The starting design, an 83-residue minibinder, sat with its second and fourth helices against a TIGR02444 family protein from a Pseudomonadota bacterium. All structures and binding effects described here were computed, and none was measured.

Target sequence: MNELPAHPFWGWSLEIYGRPGVEETLLDLQDRLGLDVNLLLFACWTGATGRGRLAGGEWTRLIDGTADWRANVVEPLRAIRRHLKDLGDKPGATALYETIKALELEAEHAAQLAIACMATDIGESDVAAAIQIADASANLEGCIAAAGLSLSDGDRALLISLARGCCGCPQA

Starting binder: QNFKNFSPEELEELGDYFAENHEELSEDEVIDFFLDLLAFVEEGGADDPEFRKVLRSILERLAENFKDDPNFHQSFQYALELV

The two are predicted to dock like this:
């Protein structure tokens, strides 16, 4: 199996996903609103690295450009993985589960590479943590608006909390 | 989001609290206040001359109060440049 090339966005995403509350919030947004976790992570990464804010047209382009891969590669692999886990002790299910899980992770990685390659390169910079959070929050709202969704006040507070969890602001 | 229904006087009172008590505030409280101020400015809050005057006063005081904290100093100076 060929390994995908390294990219700072992927390594950053793996670390961020393990932080308290981040996975839960991302999955809530995915499950309730149908949002792509990789695009949400990219919204945060762009702010966290000082790359600023993407315009709404850019979010539309990223959403459209990744929709087929998400729907027809990532999500089917996830469904197969989840079914194999439900099979439990069936002969061979554990080994196949691990293989499908690895393929699903590679498909997520490829989705992130595609996002990073399609996005306009603004370039990173060293900005204060509060500015990172503000930009990440604005990017999250822009992504969700480009997906055609309206946010409640509760959802807006959730996005600020997610942005804080993803940026250089102390979690403790 | 928190300031859309504030009068200039109410914003000034809140800003005075933060400026006068800055040494006793947690980082999270300072970040929250900064994010609310920045959102208000970006949504056009500084277009009103009375709000503009209050915003400049608050941001100048907080930037000075946090002059020894580069992240907060830079953050408040950033917002001040937008006002």
């Amino acid at each position: 199996m060929n390994e995908l090339p390294a990219h700072p966005f992927w390594g950053w995403s793996l670390e961020i996903y393990g932080r308290p509350g981040v996975e839960e919030t991302l999955l809530d947004l995915q499950d309730r609103l149908g949002l792509d976790v990789n695009l949400l992570l990219f919204a945060c990464w762009t702010g966290a690295t000082g790359r600023g804010r993407l315009a709404g047209g850019e979010w539309t382009r990223l959403i459209d450009g990744t929709a087929d891969w998400r729907a027809n590669v990532v999500e089917p692999l996830r469904a197969i993985r989840r079914h194999l886990k439900d099979l439990g002790d069936k002969p061979g299910a554990t080994a196949l589960y691990e293989t499908i899980k690895a393929l699903e992770l590679e498909a997520e990685h490829a989705a992130q590479l595609a996002i990073a390659c399609m996005a306009t390169d603004i370039g990173e910079s060293d900005v204060a943590a509060a500015i990172q959070i503000a930009d990440a929050s604005a990017n999250l709202e822009g992504c969700i608006a480009a997906a055609g969704l309206s946010l409640s006040d509760g959802d807006r507070a959730l996005l600020i909390s997610l942005a804080r969890g993803c940026c250089g602001c102390p979690q403790a | 989001q928190n300031f859309k229904n504030f009068s200039p006087e109410e914003l000034e009172e809140l800003g005075d609290y933060f400026a006068e008590n800055h040494e006793e505030l947690s980082e999270d409280e300072v970040i929250d206040f900064f994010l609310d101020l920045l959102a208000f400015v970006e949504e056009g809050g500084a277009d009103d001359p009375e709000f503009r005057k209050v915003l400049r006063s608050i941001l100048e005081r907080l930037a000075e109060n946090f002059k020894d904290d580069p992240n907060f100093h830079q953050s408040f100076q950033y917002a001040l440049e937008l006002v």

From helix 2 of the binder, Phe34 rested on the target's Ala130, Leu35 on Ile133 and Ala134, and Ile31 on Arg164 and Cys169. Acidic residues flanked this nonpolar patch, with Asp28 and Asp32 forming salt bridges to the target's Arg164, and Glu42 to its Arg53. From helix 4, Tyr78 lay against the target's Ile131, while Asn71 and Gln74 met Ala128 in an adjoining loop. This design was the first parent sequence, and a variant replaced its parent only if predicted to bind better.

For the Q74L variant, the interface with the target was predicted to be weaker. The binder's Gln74 had hydrogen-bonded to the backbone of the target's Ala128, and with leucine there the binder could not be placed reliably. Leucine has no polar group to offer an exposed backbone, so the lost bond is a plausible cause.

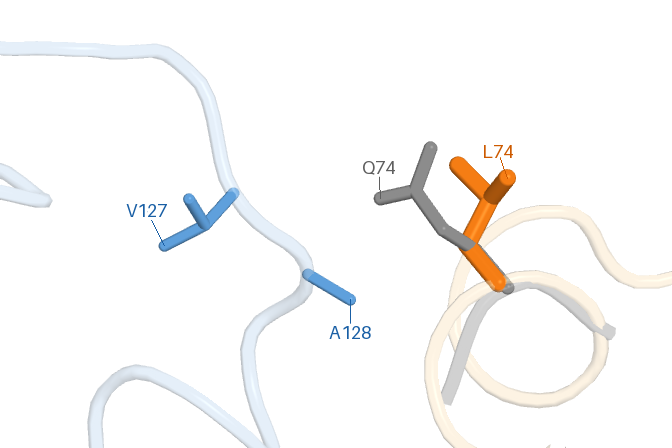
Q74L beside the target's Val127 and Ala128, with the old side chain in gray, the new one in orange and target residues in blue. Each close-up shows one of several predicted models, with close polar atoms joined by dashes; the description keeps to bonds found in a majority of the models.

With F34M, the binder ended up with much poorer predicted binding. Phe34 had covered the target's Ala130, and methionine left the docking uncertain. An alanine leaves a shallow spot on a helix surface, which a flat, rigid ring probably covers better than a flexible chain.

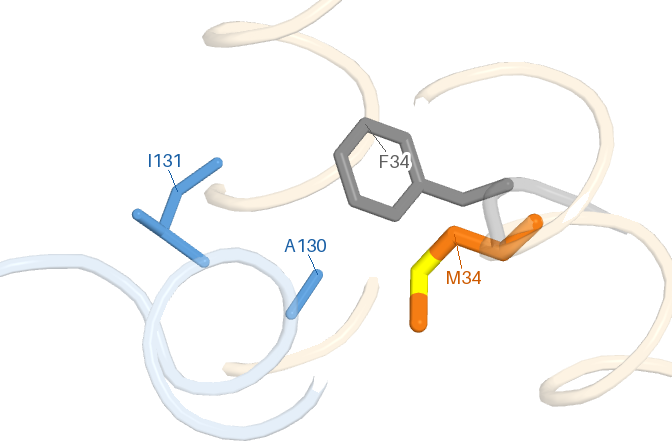
F34M with the target's Ala130 and Ile131.

In the Y78K variant, the modelled interaction was greatly weakened. The ring of Tyr78 had leaned on the target's Ile131, whereas the lysine variant found no convincing binding position. A slender, positively charged side chain is presumably a poor cover for an exposed isoleucine.

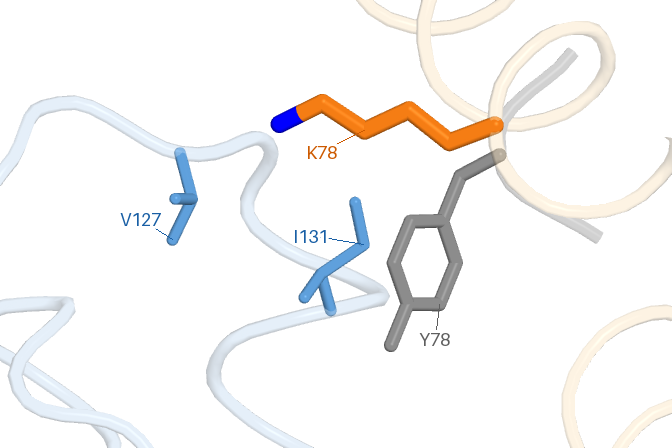
The Y78K variant laid onto the parent's pose, near the target's Val127 and Ile131.

The L35F variant, modelled with the target, seemed a far weaker binder. Leu35 had fitted against Ile133 and Ala134 on the target helix, and no dependable arrangement emerged with phenylalanine. Both side chains are hydrophobic, so I suspect the ring was too bulky for the space.

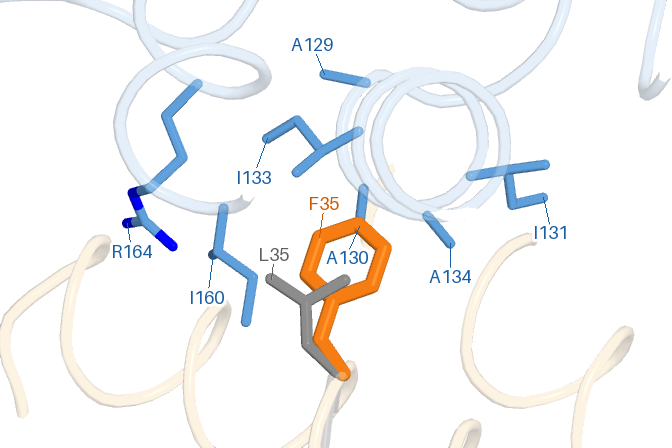
The L35F variant laid onto the parent's pose, among target residues including Ala130, Ile133, Ala134 and Ile160.

For E42R, the computed interface was much worse. The binder's Glu42 had paired with Arg53 in a target loop, and reversing its charge left the complex poorly defined. The likely explanation is that an attraction had become a repulsion.

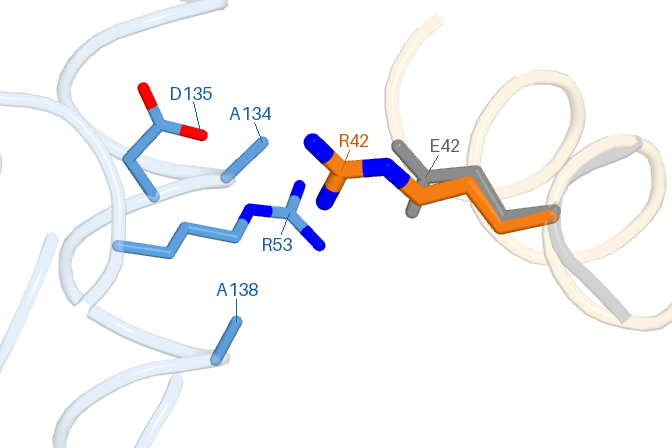
The E42R variant laid onto the parent's pose, with the target's Arg53, Ala134, Asp135 and Ala138.

As for L38V, the binder was predicted to bind far better. Leu38, on helix 2, had only grazed the target's Ala134, and valine made similarly light contact with Ala134 and Arg53. The telling change was on helix 4, where Tyr78 gained hydrogen bonds to the target's Arg53 and Asp135. The shorter side chain may have made room for the tyrosine to settle against these partners. L38V became the parent sequence.

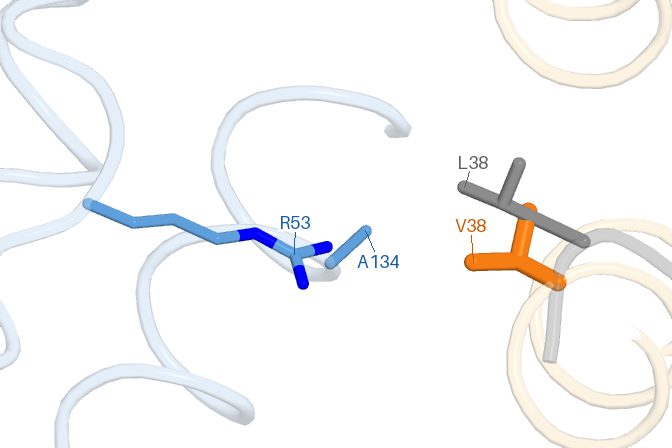
L38V with the target's Arg53 and Ala134.

In the Y78V variant, the predicted interaction was sharply weakened. Tyr78 had by now combined packing on the target's Ile131 with hydrogen bonds to Arg53 and Asp135, and with valine the binder had no clear placement. Valine lacks both the reach and the hydroxyl. Taken with the lysine result, this suggests that neither polarity nor hydrophobicity alone replaces tyrosine.

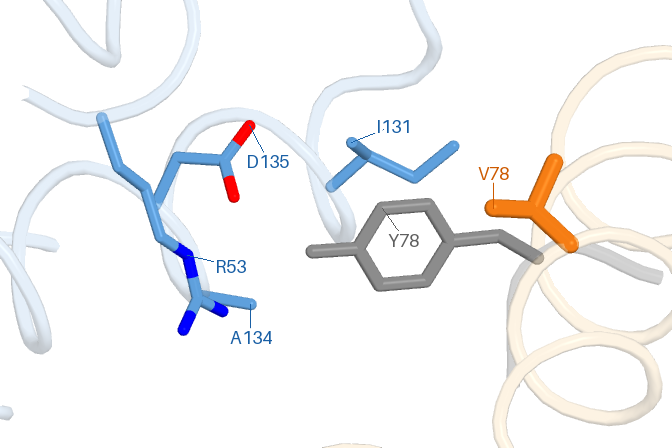
The Y78V variant laid onto the parent's pose, with the target's Arg53, Ile131, Ala134 and Asp135.

The A39Q variant appeared, in the model, to bind about as well as its parent. Ala39, on helix 2, had made no lasting contact, and glutamine just reached the target's Arg156 and Ile160, while Tyr78 added packing on Ala134. Position 39 probably lies at the rim, where a longer polar side chain fits without contributing much. The substitution was not kept.

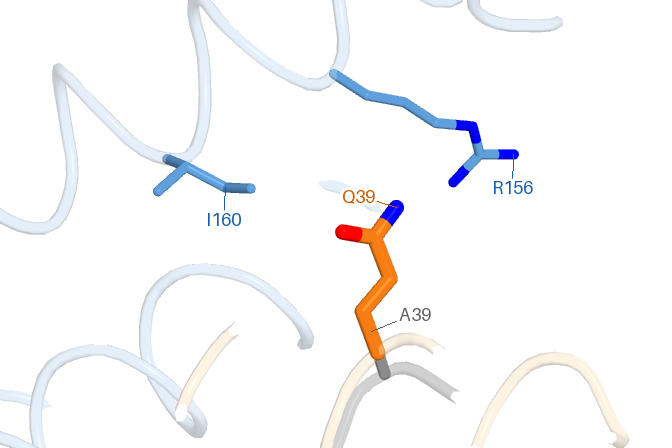
A39Q with the target's Arg156 and Ile160.

For the I31T variant, the interface was computed to be far weaker. In this parent, Ile31 only brushed the target's Ala130, Ile133 and Arg164. Threonine did the same, and the binder's Gln74 even gained packing on Ala128, so the contacts do not explain the loss. A smaller, more polar residue may simply suit the edge of the nonpolar patch less well.

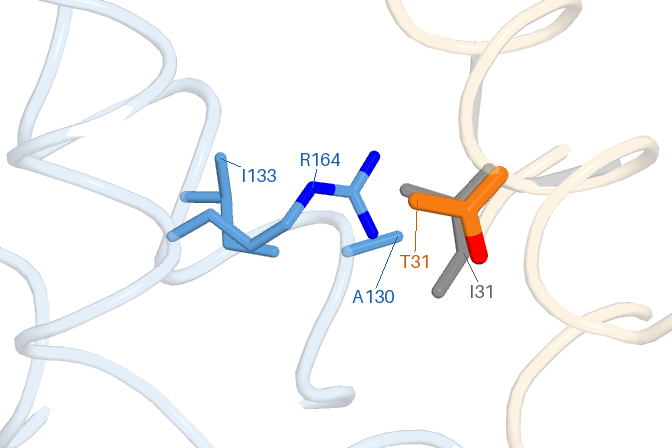
I31T with the target's Ala130, Ile133 and Arg164.

With F34M, now on the L38V background, the binder again ended up with much worse predicted binding. Phe34 had spanned the target's Ala130 and Ile131, and methionine once more left the docking unresolved. The extra hydrogen bonds in this parent apparently could not make up for the missing ring.

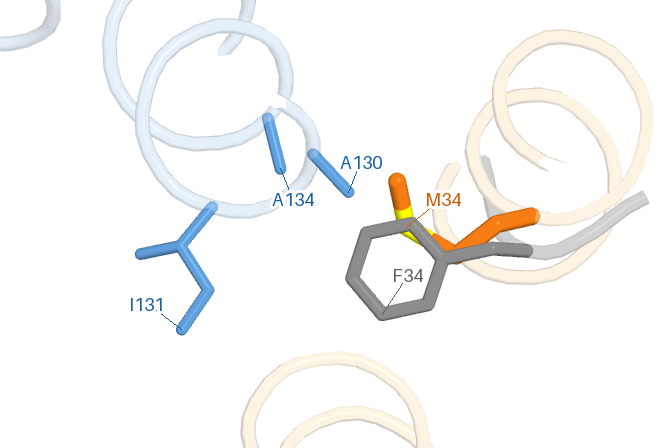
F34M on the L38V background, with the target's Ala130, Ile131 and Ala134.

In the L35I variant, the modelled interaction was greatly weakened. Isoleucine lay against the target's Ile133 and Ala134 just as leucine had, so the contacts offer no clear reason. It branches closer to the backbone, which could alter the fit or strain helix 2. Together with L35F, this points to a need for leucine's particular shape.

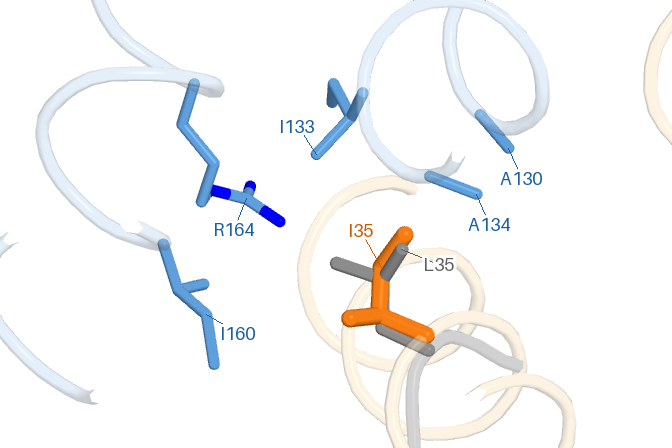
L35I among the target's Ala130, Ile133, Ala134, Ile160 and Arg164.

The I31W variant, modelled in complex, looked a much poorer binder. Isoleucine had sat lightly by the target's Ala130, Ile133 and Arg164, and tryptophan gave no trustworthy placement. The indole may have been too large, which, given the threonine result, suggests that this position favors a medium-sized nonpolar residue.

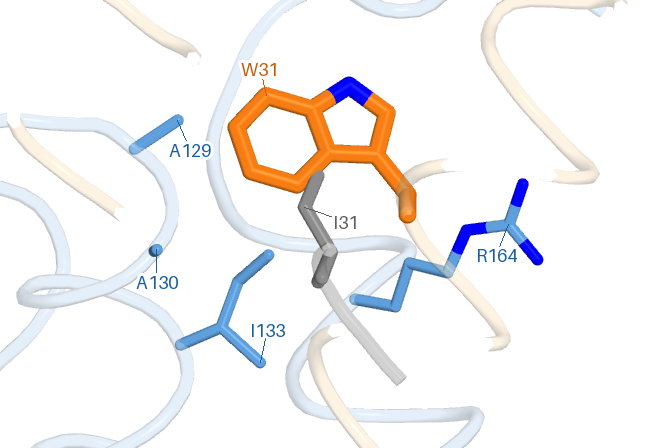
I31W with the target's Ala129, Ala130, Ile133 and Arg164.

For N71I, the predicted interface was far worse. Asn71, on helix 4, had rested against the target's Ala128, whereas isoleucine met Ala129, Ile133 and Arg164 with the whole binder docked differently. A new hydrophobic side chain may have favored another orientation at the expense of the original contacts.

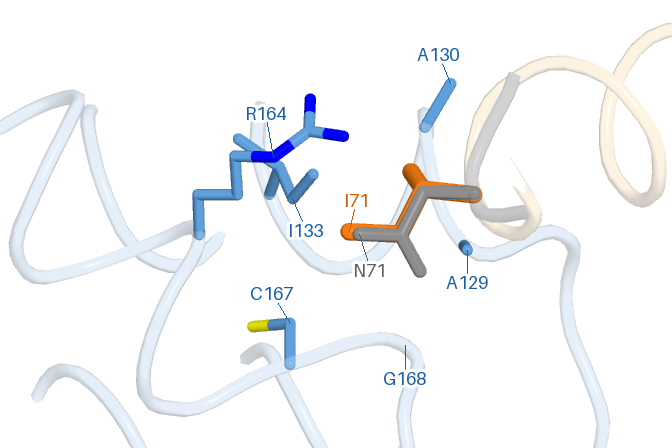
N71I with the parent laid onto the variant's pose, near target residues including Ala129, Ile133 and Arg164.

As for V38D, the binder was expected to bind less well. Where valine had lightly touched the target's Arg53 and Ala134, aspartate formed a salt bridge with the arginine and packed against the alanine. That looks attractive, but stripping water from a carboxylate beside a nonpolar surface may have cost more than the bridge returned.

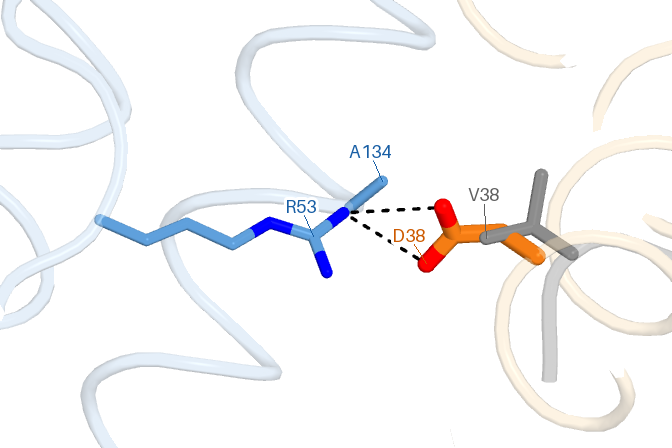
V38D with the target's Arg53 and Ala134.

In the L82R variant, the interaction was predicted to be stronger. Leu82, on helix 4, had made no consistent contact, and arginine brought a positive charge close to the target's Arg53, which would ordinarily be unfavorable. Tyr78, meanwhile, gained packing on the target's Ala134 and Asp135. A better-seated tyrosine might account for the gain, but the Ala134 contact had also appeared in A39Q without benefit, so the cause remains uncertain. The substitution was kept.

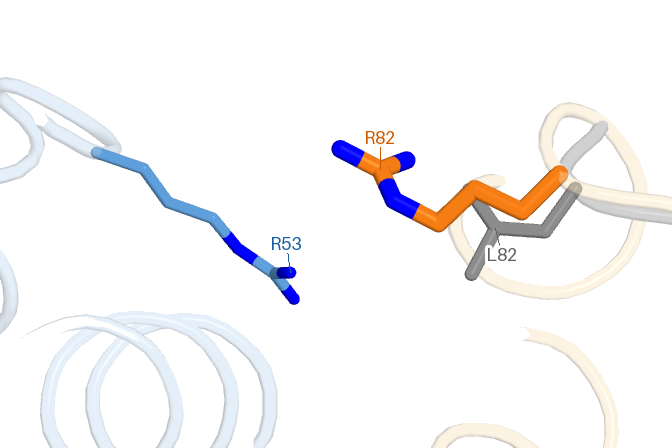
L82R with the target's Arg53.

The best design was therefore L38V/L82R, which had a confidently modelled interface and far better predicted binding than the starting design.

Final binder: QNFKNFSPEELEELGDYFAENHEELSEDEVIDFFLDLVAFVEEGGADDPEFRKVLRSILERLAENFKDDPNFHQSFQYALERV

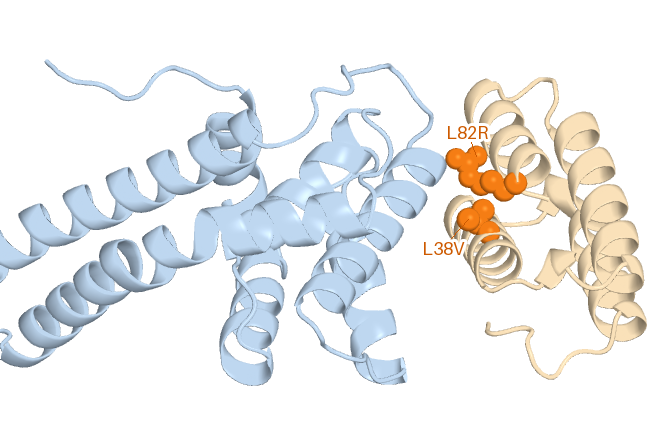
The whole final complex, with the target in pale blue, the binder in pale orange and the substituted side chains, Val38 and Arg82, as orange spheres.

For this target, the predictions favor a closely fitted nonpolar cover over the helical stretch from Ala130 to Ala134, supplied by the binder's aromatic Phe34, its Leu35 and a medium-sized hydrophobe at position 31. They favor a small nonpolar residue at 38 and tyrosine at 78, which can both pack on the target's Ile131 and hydrogen-bond to Arg53 and Asp135. Around this core, the binder's polar Asn71 and Gln74 suit the Ala128 loop, and Glu42 suits Arg53. Asp28 and Asp32 paired with the target's Arg164, although neither was varied. Binder position 39 tolerated glutamine, and position 82 preferred arginine to leucine. The predictions argue against added bulk at 31 or 35, even subtle reshaping at 35, loss of the rings at 34 or 78, a polar residue at 31, hydrophobic replacements at 71 or 74, an acid at 38 and a positive charge at 42.